Designing a minibinder against a bacterial iron transporter

How can a small protein grip a surface where greasy side chains lie among charged ones? This site on a bacterial iron transporter mixes leucine, proline and tyrosine with several arginines and a glutamate, so a binder has to cover nonpolar patches without stranding charges. All structures and binding effects described here are computed, not measured.

Target sequence: MTVLGDLDPGQRARVQHVRCEPRVRRRLLEMGLLPGTEIEVIRRAPMGDPIEVRLRGYSLSLRHAEAAGVEVSPRSESVRAGRPSTASPLPAE

Starting binder, 63 residues: SPDFEYKEYLKRDKKTGNLYSIVAERVKGEKERRLVAAFRVRLEGNELVYQPVSPESAYKFLQ

Each variant is built from and compared with the parent sequence, the best design up to that point. All mutations are in the binder.

1. Q: What do E47D and P52Y do to the starting design? A: They are computed to be strongly unfavorable. Binder P52 rests against target M31 and Y58, while binder E47 has no stable partner. The variant cannot be placed reliably on the target. Tyrosine may be too bulky for proline's spot, though neither mutation is tested alone.

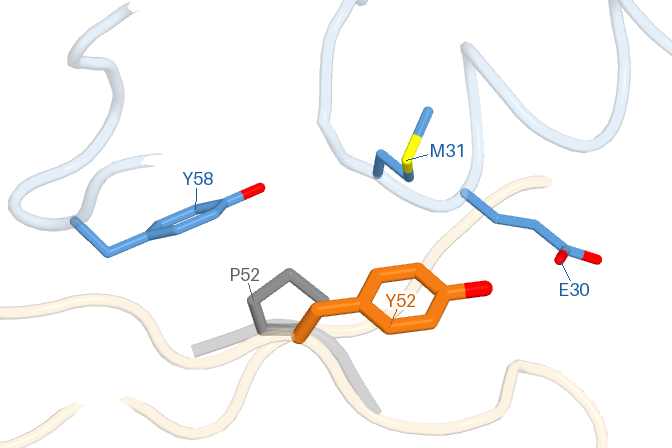
P52Y near target E30, M31 and Y58, with the variant laid onto the earlier pose (old side chain gray, new orange, target residues blue). Here and below, any dashes link polar atoms that lie close in one sampled model; the text goes by what most predictions agree on, which may be fewer bonds.

2. Q: What about R33E, in a loop, with V41I, in the third strand? A: The modelled interface improves, and this becomes the parent sequence. Neither position touches the target consistently before or after, so contacts do not explain the gain. A more negative binder might suit this arginine-rich site.

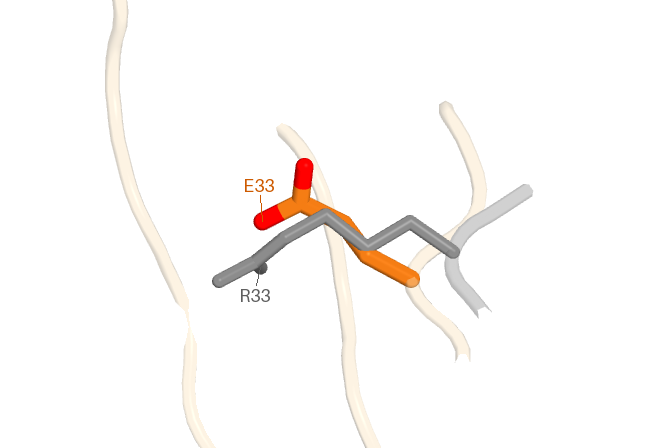
R33E, with no target residue close enough to be drawn.

3. Q: How does Y6M with L35Y fare? A: The pair is predicted to destabilize the complex severely. Binder Y6, in the first strand, hydrogen-bonds to target R25 and lies against target P35 and L90, whereas binder L35 only grazes target R26. No dependable binding arrangement emerges. Methionine lacks both ring and hydroxyl, making Y6M a plausible cause.

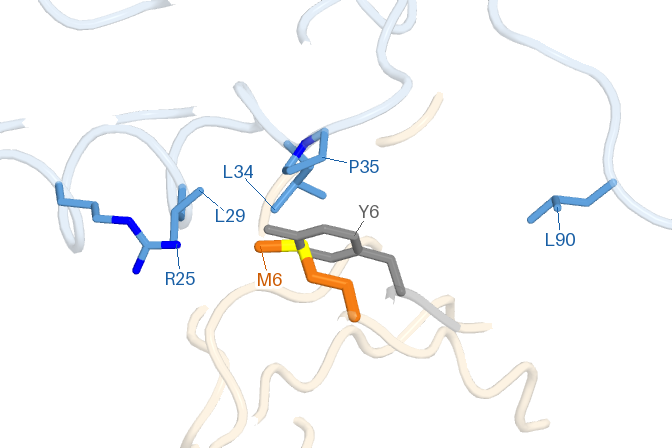
Y6M with target R25, L29, L34, P35 and L90.

4. Q: What happens with V23T and F39L? A: The modelled interface improves greatly, and both mutations enter the parent sequence. Binder T23, in the second strand, keeps valine's contact with target L34 but not with L90. Binder L39, in the third, keeps target R56 but gives up G32 and L34. The binder shifts, bringing its Y50 against target Y58 and its P52 against target M31, while its S1 loses a hydrogen bond to target R19. The benefit may come from this repositioning, since the mutated residues themselves lose contacts.

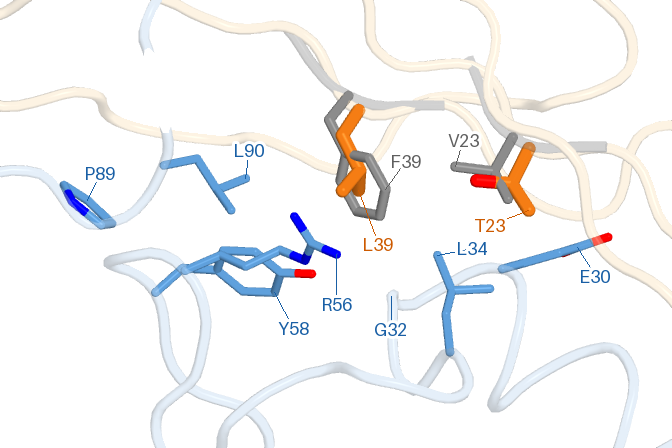
F39L and V23T with target E30, G32, L34, R56, Y58, P89 and L90.

5. Q: What follows from F4D and L39R? A: A large deterioration is computed. In the parent sequence, binder F4 lies against target R25 and binder L39 against target R56, but the variant has no trustworthy placement. Aspartate removes a broad ring surface, and the new arginine would face another positive charge. Either could be responsible.

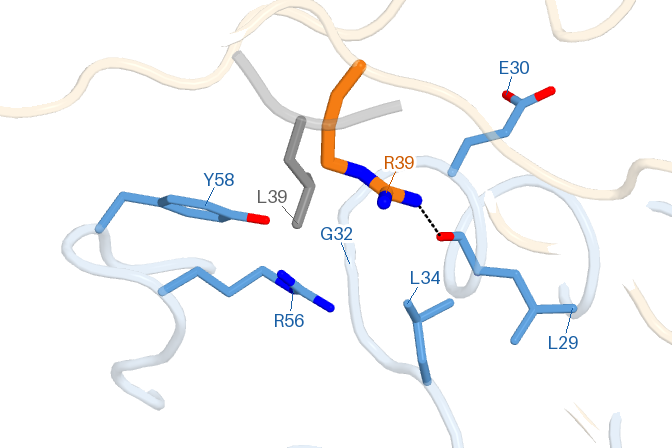
L39R with target L29, E30, G32, L34, R56 and Y58.

6. Q: How does the complex respond to S1T and E25Q? A: It is predicted to be much less stable. The binder moves, and its T1 makes fuller contact with target R19 than serine does. However, the salt bridge from binder E25 to target R25 disappears, leaving Q25 just brushing target R25 and L29. Glutamine has glutamate's shape without its charge, which suggests that the charge matters.

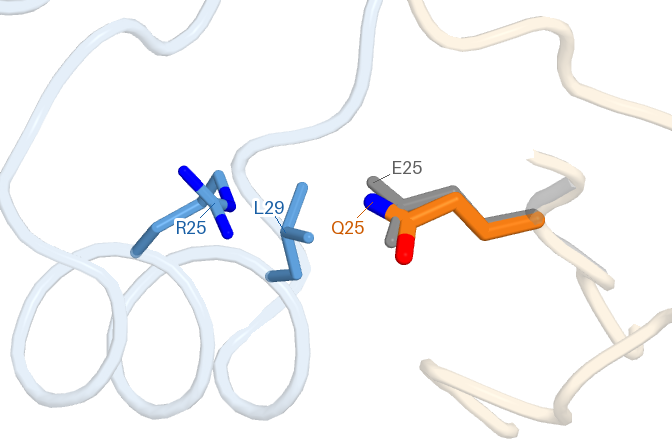
E25Q with target R25 and L29, the old binder laid onto the new pose.

7. Q: What if the aromatic rings change, through Y6W and Y50F? A: The modelled interface deteriorates sharply. Binder W6 touches target L29 and P35 but lacks tyrosine's hydrogen bond to target R25. Binder F50, in the fourth strand, still meets target R56 and Y58, while a shift separates binder P52 from target M31. The lost hydrogen bond is one possible cause, though Y50F may contribute.

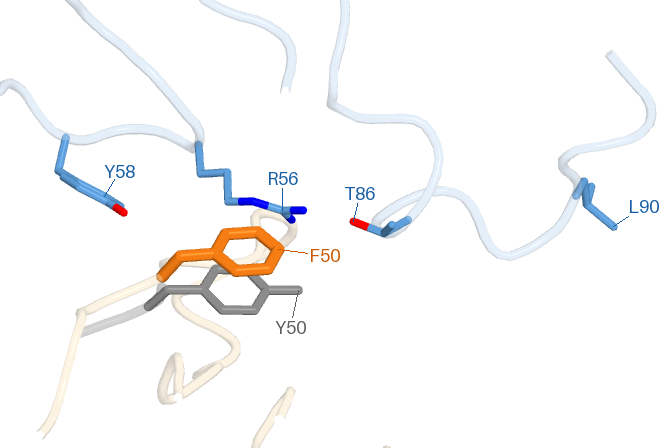
Y50F with target R56, Y58, T86 and L90.

8. Q: What is the effect of R34W with E56D? A: It is computed to be highly unfavorable. In the parent sequence, binder R34 sits near the like-charged target R26. Binder E56, in the helix, forms a salt bridge with that arginine and lies near target E30. The variant's position on the target is uncertain. Tryptophan removes a potential repulsion, but its bulk or aspartate's shorter reach may cost more.

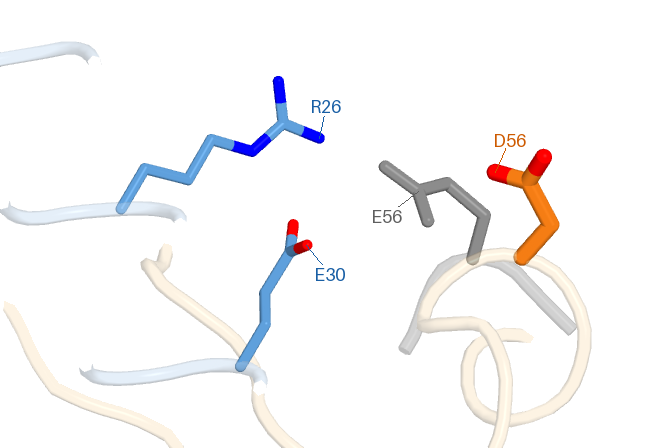
E56D with target R26 and E30, the variant laid onto the earlier pose.

9. Q: And if Y50F is paired with F4I? A: Marked destabilization is predicted. Binder F50 retains target R56 and Y58, but binder I4 hardly reaches target R25. The binder also shifts, and its E56 loses the salt bridge to target R26. A branched side chain may cover arginine less well than a flat ring, although Y50F again clouds the comparison.

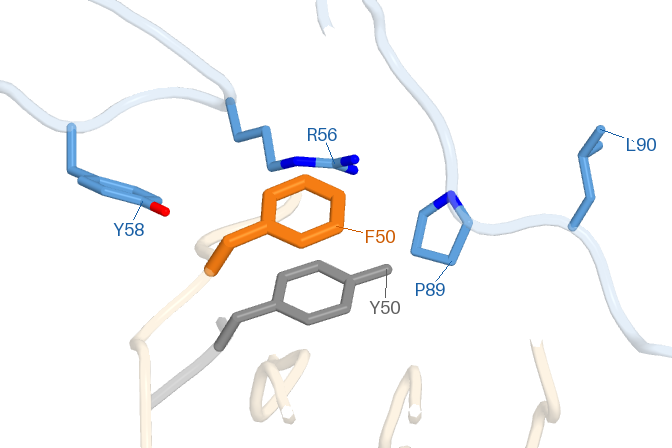
Y50F with target R56, Y58, P89 and L90.

10. Q: Where do L10A and V36L lead? A: The modelled interface deteriorates substantially. Binder position 10 has no lasting target contact either way. Binder V36, in the third strand, touches target L29 and makes a backbone hydrogen bond with target E30. Leucine keeps L29 and adds target L34, but the binder moves and the hydrogen bond is gone. The longer side chain may hold the backbones apart.

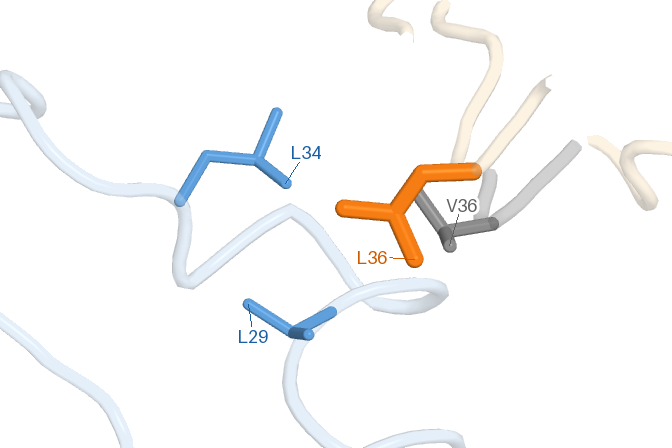
V36L with target L29 and L34.

11. Q: How do Y6K, E25D and R34W work together? A: The trio is computed to be very unfavorable. The parent sequence holds target R25 through binder Y6 and E25, with binder R34 near target R26. The variant yields no credible docking. Lysine would bring positive charge toward target R25 and aspartate would shorten its salt-bridge partner, but these effects cannot be separated from the tryptophan's.

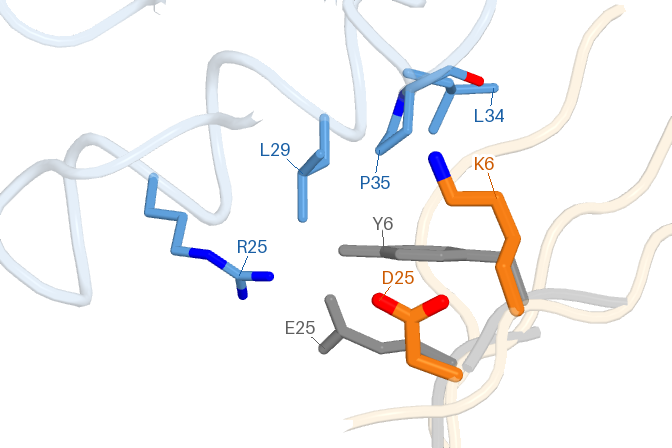
Y6K and E25D with target R25, L29, L34 and P35, the variant laid onto the earlier pose.

12. Q: What comes of A37N and Y50I? A: They are predicted to destabilize the complex considerably. Binder N37 keeps alanine's contact with target L34 and adds hydrogen bonds to the backbone of target L29 and E30. Binder I50, however, loses target Y58 and only skims R56. As the binder shifts, its P52, P55 and E56 lose their contacts with target M31, E30 and R26, respectively. The new hydrogen bonds apparently cannot offset these losses.

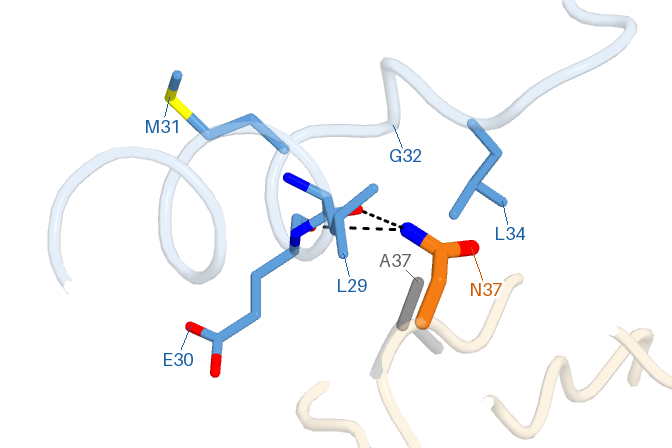
A37N with target L29, E30, M31, G32 and L34.

13. Q: What do F4L, Y6A and L48Q change? A: The modelled interface deteriorates badly. The first strand loses the rings that meet target R25 and P35, while binder L48 has no regular target contact to lose. No reliable complex is obtained. The missing rings are a likely explanation, though glutamine could also disturb the binder's fold.

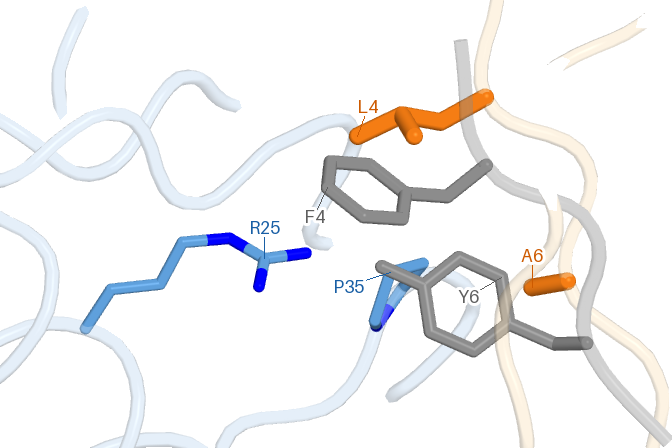
Y6A and F4L with target R25 and P35.

14. Q: What about introducing tyrosines through E25Y and P52Y? A: This is computed to be strongly unfavorable. Binder E25 supplies a salt bridge to target R25, and binder P52 fits against target M31 and Y58. With both replaced, the binding geometry is unresolved. Lost charge, added bulk or both could account for it.

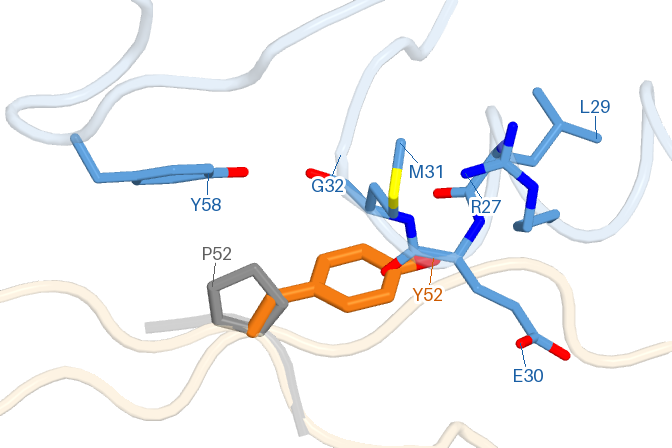
P52Y with target R27, L29, E30, M31, G32 and Y58, the variant laid onto the earlier pose.

15. Q: How do L39F, Y50D and S57D turn out? A: They are predicted to stabilize the complex, and all three join the parent sequence. Binder F39 spans target G32, L34, R56 and Y58, where leucine reaches only R56. Binder D50 gives up target Y58 but forms salt bridges with target R56 and R83, plus a backbone hydrogen bond with R56. Binder D57 stays clear of the target, like the serine it replaces. In the shifted complex, binder I41 meets target R83 and binder V49 meets target G57, while binder P52 loses target M31 and binder E56 its bridge to target R26. The ring at 39 may take over covering target Y58 while aspartate pairs with the arginines, but no mutation can be credited alone.

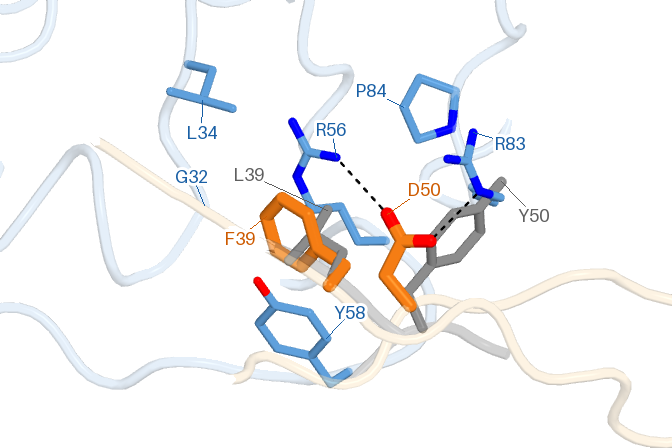
Y50D and L39F with target G32, L34, R56, Y58, R83 and P84, the old binder laid onto the new pose.

16. Q: What happens with F4Y, S21L and T23V? A: The modelled interface is about as good as before, so the parent sequence stays. Binder Y4 still meets target R25, and binder V23 still meets target L34. Binder position 21 trades a faint touch on target R83 for one on R56. Binder V36 loses its backbone hydrogen bond to target E30 and binder I41 its contact with target R83, at no evident net cost.

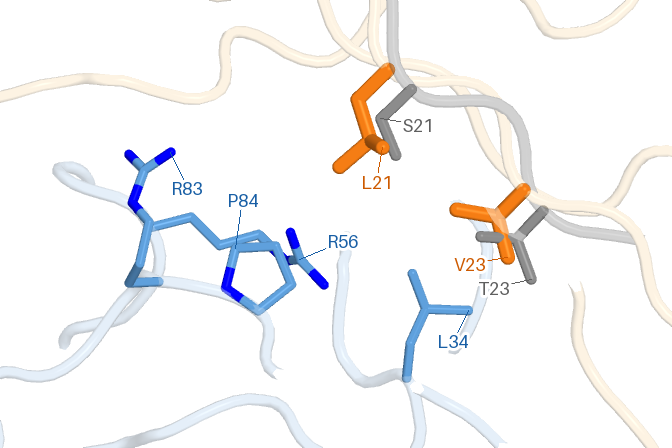
T23V and S21L with target L34, R56, R83 and P84.

17. Q: And F4Y with L43R? A: The pair is computed to be essentially neutral and is not carried forward. Binder Y4 lies against target R25 as phenylalanine does, position 43 remains away from the target, and binder L19 gains a contact with target P91. Either ring appears acceptable at position 4.

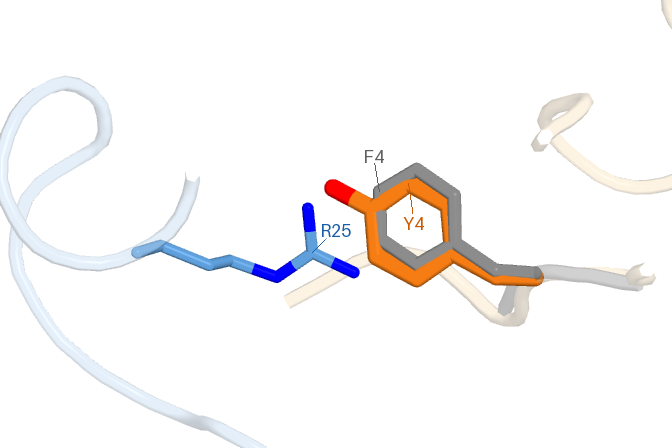
F4Y with target R25.

The best design is variant 15, whose confidently modelled interface is predicted to be far better than the starting one. It carries V23T, R33E, V41I, Y50D and S57D, with position 39 back to phenylalanine.

Final sequence: SPDFEYKEYLKRDKKTGNLYSITAERVKGEKEERLVAAFRIRLEGNELVDQPVSPEDAYKFLQ

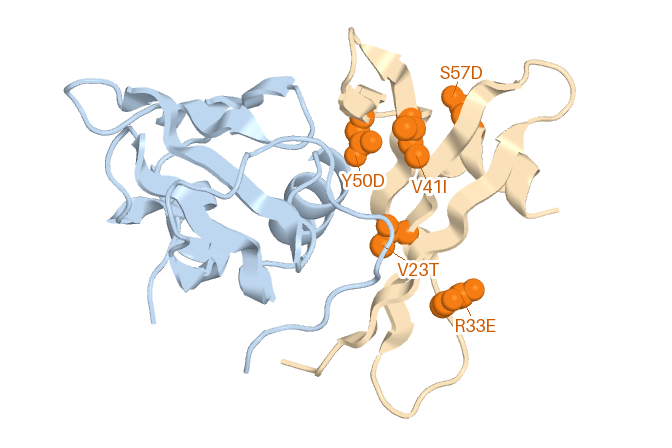
The whole final complex, with the target pale blue, the binder pale orange and side chains that differ from the start as orange spheres.

What does this target want from a binder? Since mutations are never tested singly, the preferences are inferences. The predictions favor surrounding target R25 with phenylalanine or tyrosine at binder position 4, a hydrogen-bonding tyrosine at 6 and glutamate at 25. They favor compact binder residues against the nonpolar patches: threonine or valine at 23 and alanine at 37 for target L34, valine at 36 for target L29, and proline at 52 for target Y58. Phenylalanine at 39 appears to work well alongside aspartate at 50, which pairs with target R56 and R83. Binder E8 and E47 add salt bridges to target R83 and R80, respectively.

The predictions argue against removing the first strand's rings, neutralizing binder E25, enlarging positions 36 or 52, and placing positive charge opposite the target's arginines.